Engineer: The target is an Arc family DNA-binding protein from Stenotrophomonas: MTQPDPIKSQLRIPASLHQRLVEATAETGRSMNAEIVHRLEGSFDEAMDSDALLKSNLVIFQLAAELTRYNPNALDIVSGMITRLFDDAAVKARVHALADGGDEIASMARDMAVKRLPGILAEVVEKMNSIDDDEPAKP

The starting minibinder is: SPSKKKAEKKIKILEDALNELEDMKEELEELYEESGGDSELLEEVYENIMEAIDMVAEIILELEKIRLSR

Computed backbone of the complex, before any changes:
């Protein structure tokens, strides 16, 4: 009712790529058209998700720097977190494939990594700094 | 002692954060089961949560040294 009609387009697809799409449709159960659309949507979303992950990890990195006075290994730990999520193009591709429109499980997991985990650490840093700021002046 | 009092307050903050991280870990474990147990994204997010738990737990251990030292 409110959804516009799909636009019809014709494509030439190299035979080897077409075969890979056929094999994918057998695995996923989607039609050829649905498989192509799904992969194209994921391709455009990958850059946006990568930016969000980068920004979140930079915030976590800054928060870990605040925590190094309590745990000198904090920066090494956070560097591992960042490396785990950004080093692998296959991970980025799986994030897009799982988070496409109808995969709420992957979307919830991404929100944990990008929003909830940095939020918890930010609250810790804020409250810990508040305690240090309340220290009475010394003569 | 003021130093022990500050350590106790910080430990409480960190224990609350640890509870939130553990709740998030349990939520992810449920999502992993719903996904069929074969999702590298969920496994990698799980590892990040576990490393955050380890980092917070190490800070608690350092503060416990102050709380118990005198």
């Amino acid at each position: 009712m409110t959804q516009p009609d799909p636009i019809k387009s014709q494509l030439r697809i190299p035979a080897s790529l077409h075969q890979r799409l056929v094999e994918a449709t057998a695995e996923t159960g989607r039609s050829m058209n649905a498989e192509i659309v799904h992969r194209l949507e994921g391709s455009f979303d990958e850059a946006m998700d990568s930016d969000a992950l980068l920004k979140s990890n930079l915030v976590i990195f800054q928060l870990a720097a605040e925590l190094t006075r309590y745990n000198p290994n904090a920066l090494d730990i956070v560097s591992g977190m960042i490396t785990r999520l950004f080093d692998d193009a296959a991970v980025k591709a799986r994030v897009h494939a799982l988070a496409d429109g109808g995969d709420e499980i992957a979307s919830m997991a991404r929100d944990m990594a990008v929003k909830r985990l940095p939020g918890i650490l930010a609250e810790v840093v804020e409250k810990m700094n508040s305690i240090d700021d309340d220290e009475p002046a010394k003569p | 002692s003021p130093s022990k009092k500050k350590a106790e307050k910080k430990i409480k903050i960190l224990e609350d954060a640890l509870n939130e991280l553990e709740d998030m870990k349990e939520e992810l474990e449920e999502l992993y089961e719903e996904s069929g147990g074969d999702s590298e994204l969920l496994e990698e997010v799980y590892e990040n949560i576990m490393e955050a738990i380890d980092m917070v737990a190490e800070i608690i251990l350092e503060l416990e040294k102050i709380r118990l030292s005198r």

Analyst: All structures and binding effects here are computed predictions, not measurements.

Engineer: With the starting design as the baseline, what does L28→V/E51→S/M55→I do?

Analyst: Binder L28 touches target M112, E51 forms a salt bridge with target R84, and M55 lies among target L67, I77 and V78. Predicted binding is about the same, so the baseline stays. V28 keeps its partner, the bridge disappears, and I55 meets target L63 and M81 in a shifted pose. New packing may offset the loss.

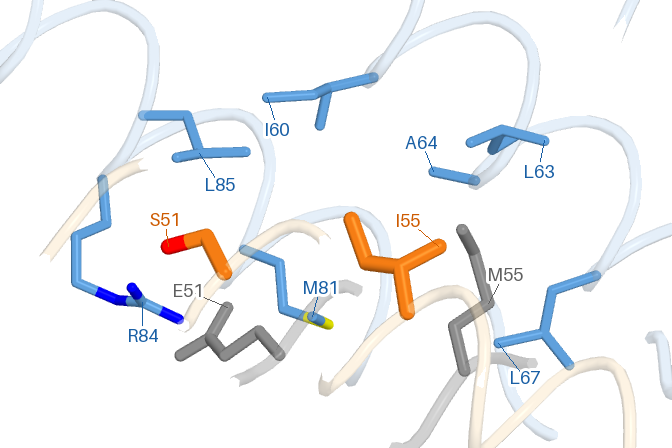
M55→I/E51→S near target L63, M81 and R84, with old side chains gray, new ones orange and target residues blue. Only one of the repeated predictions is pictured each time, with dashes for its possible hydrogen bonds; a bond that most other predictions lack is treated as absent in the text.

Engineer: And L31→M/M55→V/E62→M?

Analyst: Besides M55's contacts, L31 rests on target I105 and M108, and E62 grazes target Y70. The modelled interface holds roughly level, and the mutant is set aside. V55 loses steady contact, perhaps balanced by M31 reaching target A109 and M62 reaching target N71.

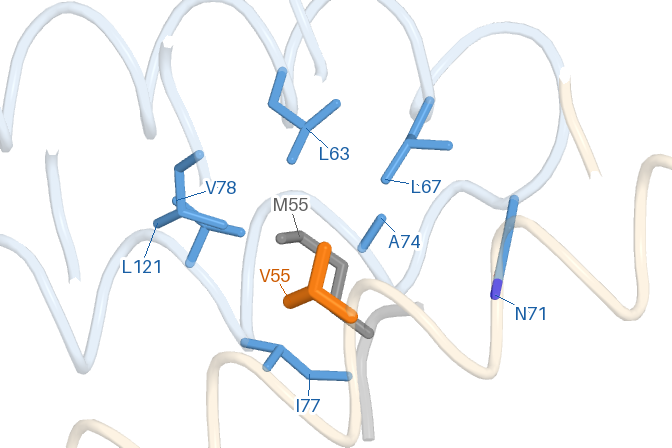
M55→V near target L67, I77 and V78.

Engineer: What about I13→G/L31→Y/E47→D?

Analyst: I13 touches target K127 and I131, L31 covers target I105, and E47 pairs with target R84. This is predicted to diminish binding sharply. No reliable pose emerges to explain why, though glycine removes packing and can destabilize a helix.

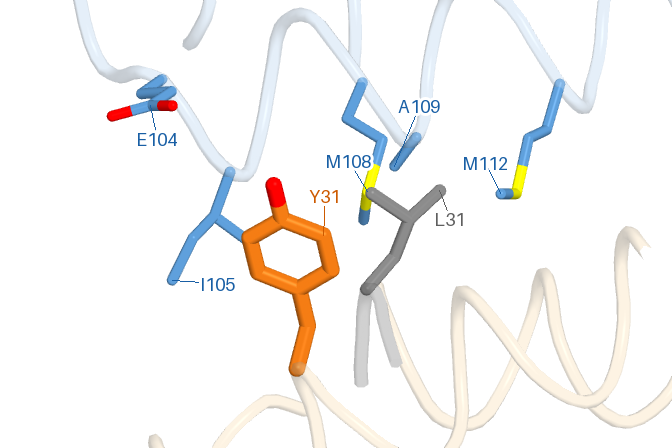
L31→Y near target I105, M108 and M112.

Engineer: How does I13→R/M24→S/L41→M fare?

Analyst: I13 meets target I131, M24 lies against target M112, R116 and L117, and L41 against target V95 and L98. The mutant is expected to reduce affinity greatly. Its placement is uncertain, but making two hydrophobic contacts polar is a plausible cost.

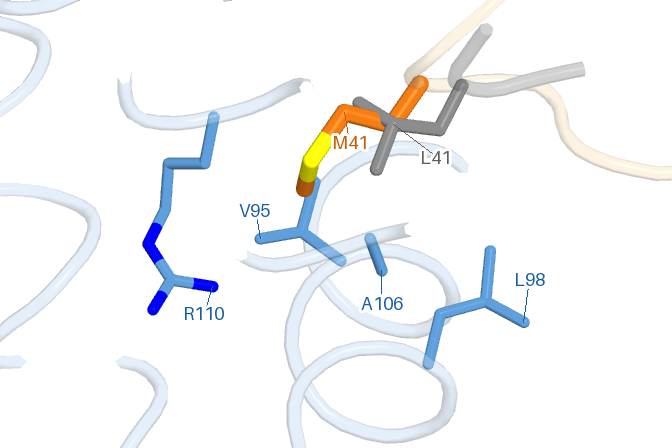
L41→M laid onto the baseline pose, near target V95 and L98.

Engineer: And A17→F/E34→M/V45→M?

Analyst: A17 skims target I120 and V124, E34 skims target I105, and V45 sits on target A113. The modelled interface deteriorates. F17 and M34 gain packing, but the pose moves and M45 switches to target A109. The added bulk may displace the helices.

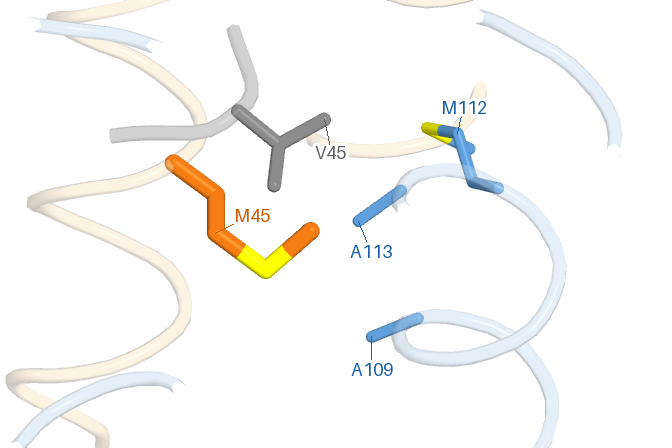
V45→M near target A109, M112 and A113.

Engineer: What happens with L28→I/E34→M/E51→N?

Analyst: L28 touches target M112, E34 brushes target I105, and E51 bridges to target R84. Expected affinity hardly moves, so the baseline stands. I28 keeps its contact and N51 touches that arginine without a charge pair, suggesting again that this bridge is dispensable.

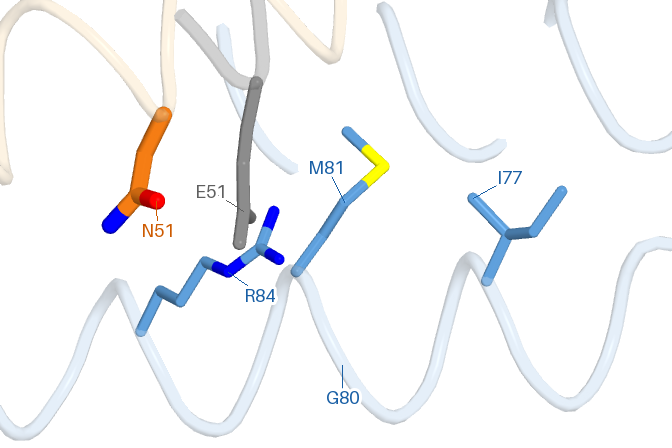
E51→N near target I77, M81 and R84.

Engineer: And L21→V/L42→R?

Analyst: L21 contacts target I120, and L42 contacts target I105 and A109. The pair is predicted to diminish binding. V21 retains its partner, while R42 bridges to target D103 in an altered pose. That bridge may not repay the lost hydrophobic packing.

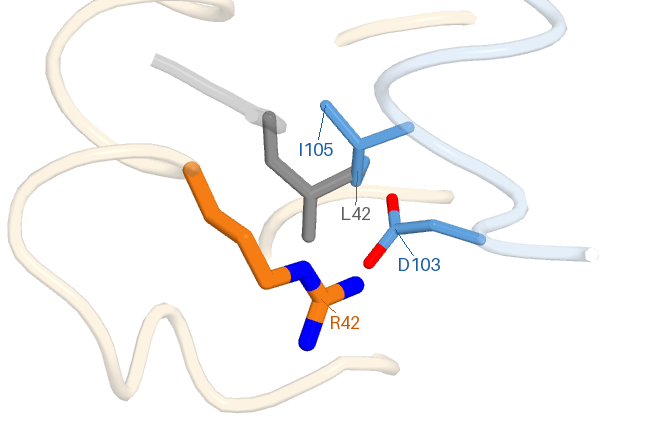
L42→R near target D103 and I105, with the old binder laid onto the new pose.

Engineer: What does M24→I/E40→Q/E58→Q do?

Analyst: M24 reaches target M112, R116 and L117, E40 pairs with target R94, and E58 hydrogen-bonds to target N71. These replacements are expected to reduce affinity. I24 misses target L117, Q40 trades its salt bridge for a hydrogen bond, and Q58 moves to target L67. Any of these could contribute.

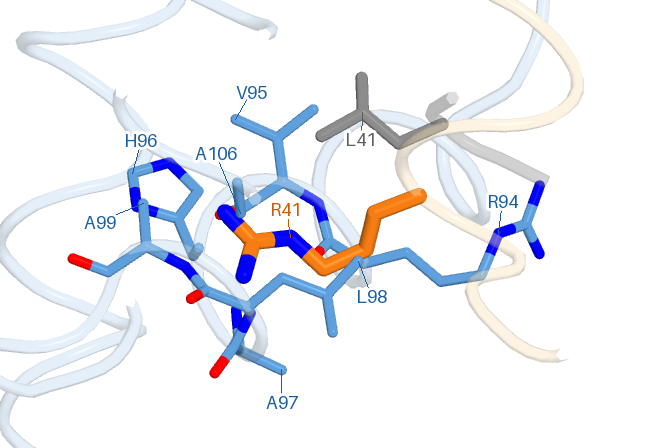
L41→R laid onto the baseline pose, near target V95 and L98.

Engineer: To keep the order straight, K6→R/L41→R/E62→L comes just before that mutant, from the same baseline. How does it fare?

Analyst: K6 touches target I131, L41 target V95 and L98, and E62 grazes target Y70. The modelled interface deteriorates severely, leaving no trustworthy pose. Arginine may suit L41's hydrophobic surroundings poorly.

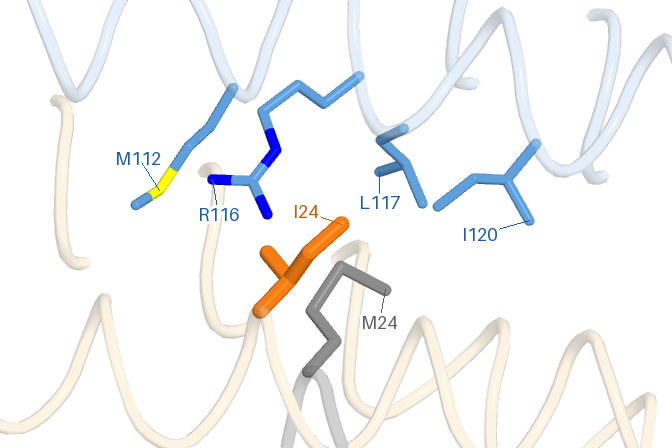
M24→I near target M112, R116 and L117.

Engineer: And L21→I/N48→R/I59→L?

Analyst: L21 touches target I120, N48 target M81 and R84, and I59 target L67, Y70 and N71. This is predicted to boost binding and becomes the baseline. The pose shifts: I21 adds target L117, R48 lies on target F86 and V91, and L59 finds target F61 and V78. The new seating may cover hydrophobic surface better, though no replacement is isolated.

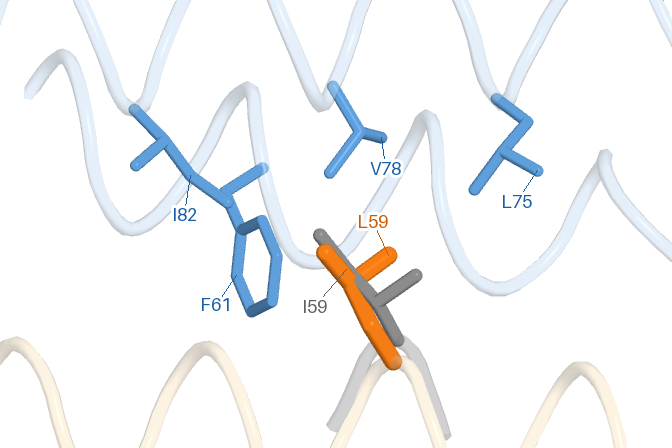
I59→L near target F61 and V78, with the old binder laid onto the new pose.

Engineer: From there, what about K9→F/L41→Y/L42→R?

Analyst: K9 touches target I131, L41 nestles among target L98, A99, A106 and A109, and L42 meets target I105. The mutant is expected to reduce affinity steeply. F9 keeps its partner, but the pose moves, Y41 leaves the alanines and R42 again pairs with target D103. Both sites seem to prefer leucine.

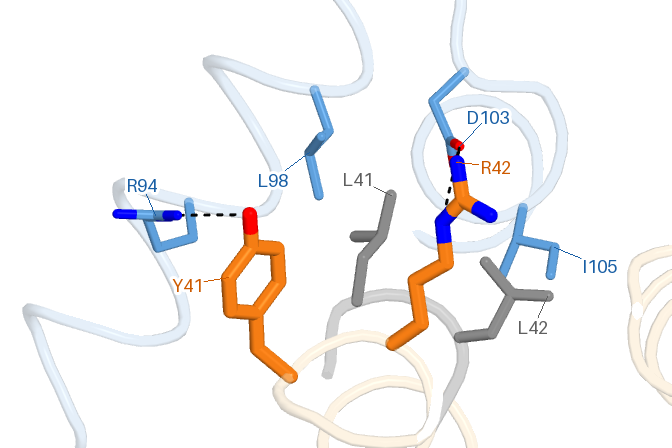
L41→Y/L42→R near target R94, L98 and D103, with the old binder laid onto the new pose.

Engineer: And S3→Y/V56→Y?

Analyst: S3 has no stable contact, and V56 just reaches target L121. The modelled interface improves, and both replacements join the baseline. Y56 packs against target I82, L121 and V124 while Y3 stays free, so the ring at 56 probably helps by filling a gap.

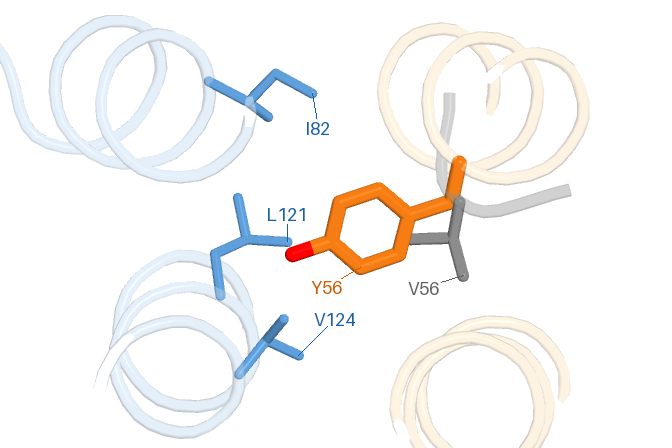
V56→Y near target I82, L121 and V124.

Engineer: How does M24→F/E34→M fare?

Analyst: M24 sits on target M112, R116 and L117, and E34 on target I105. The pair is predicted to diminish binding greatly. Both keep their partners, so those contacts don't explain it. E34→M appears in an earlier neutral mutant, which casts some suspicion on the rigid ring at 24.

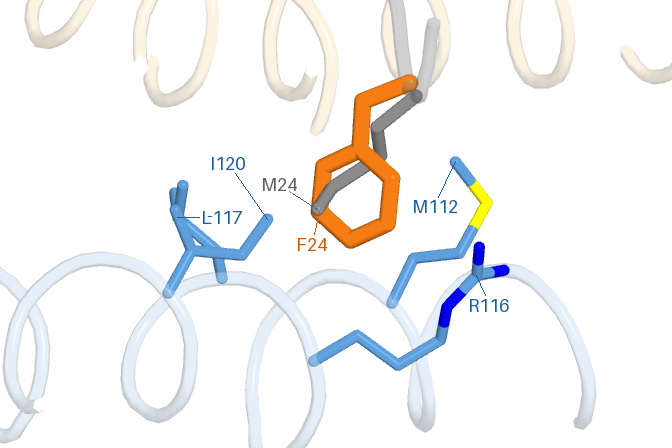
M24→F near target M112, R116 and L117.

Engineer: And E44→A/M55→I/L59→I?

Analyst: E44 bridges to target R94, M55 touches target L58, F61 and I82, and L59 target F61, L75 and V78. Here the modelled interface deteriorates. I55 adds target F86, but A44 loses the bridge and I59 makes only glancing contacts. Looser packing may be responsible.

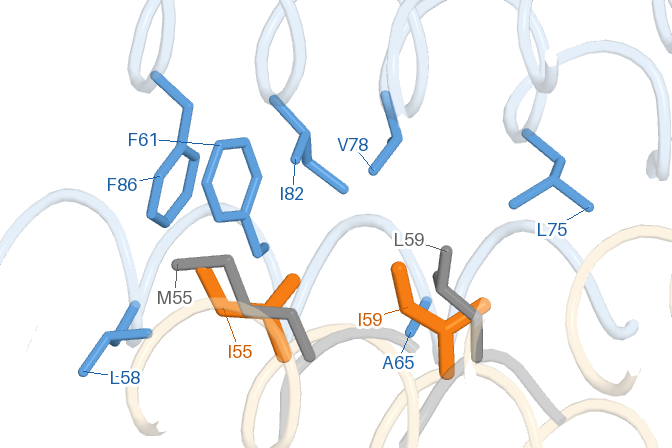
M55→I/L59→I near target F61, V78, I82 and F86.

Engineer: What does K6→L/E44→K/L63→A do?

Analyst: K6 contacts target I131 and D132, E44 pairs with target R94 but lies near target D51, and L63 touches target L75. The mutant is expected to enhance affinity and becomes the baseline. L6 and its neighbours gain target P72, K44 rests on target L98, and A63 keeps its partner. Extra packing and relief of repulsion from target D51 may both help.

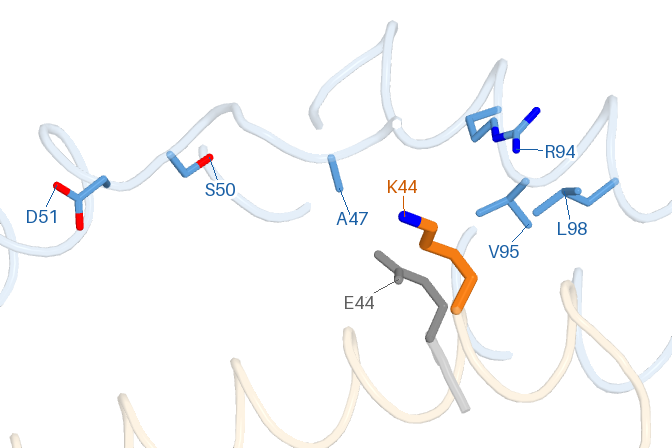
E44→K near target D51, R94 and L98.

Engineer: And K10→I/K44→I/V45→I?

Analyst: K10 bridges to target D76 and D132 and hydrogen-bonds to target N73. K44 touches target L98, and V45 target A109 and A113. The modelled interface deteriorates sharply. I10 retains only target M128, I44 makes faint contact, and I45 keeps its partners. Losing K10's polar network is the likeliest cause.

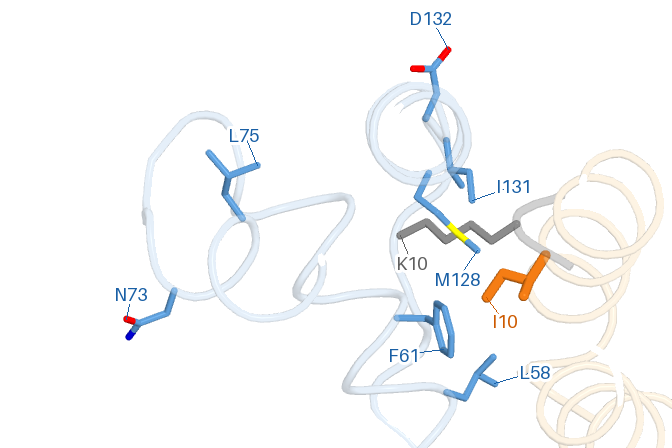
K10→I near target N73, M128 and D132.

Engineer: Which design is best overall?

Analyst: The one carrying S3→Y/K6→L/L21→I/E44→K/N48→R/V56→Y/I59→L/L63→A, which has a confidently modelled interface and is predicted to bind far better than the start: SPYKKLAEKKIKILEDALNEIEDMKEELEELYEESGGDSELLEKVYERIMEAIDMYAELILEAEKIRLSR

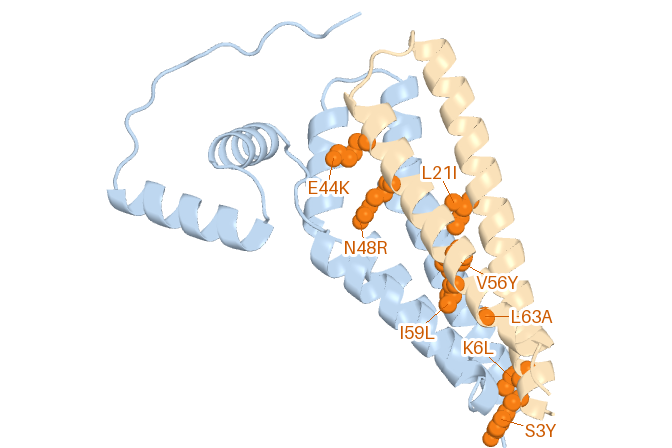
The final complex, with the target pale blue, the binder pale orange and side chains that differ from the start as orange spheres.

Engineer: What does this target want from a binder?

Analyst: The predictions favor hydrophobic packing along both binder helices. On the first, I21 and M24 cover target M112, L117 and I120, L6 meets target P72, and K10 supplies a positive charge for target D76 and D132. On the second, L41 and L42 fit around target L98, I105 and A109, the long R48 reaches target F86, aromatic Y56 spans target I82 and L121, and L59 meets target V78.

They disfavor mutants that replace K10, I13, M24, L41 or L42, or enlarge V45, and they tolerate modest changes at binder positions 28 and 51 in the starting design. Because the replacements come in groups, each single-position preference remains an inference.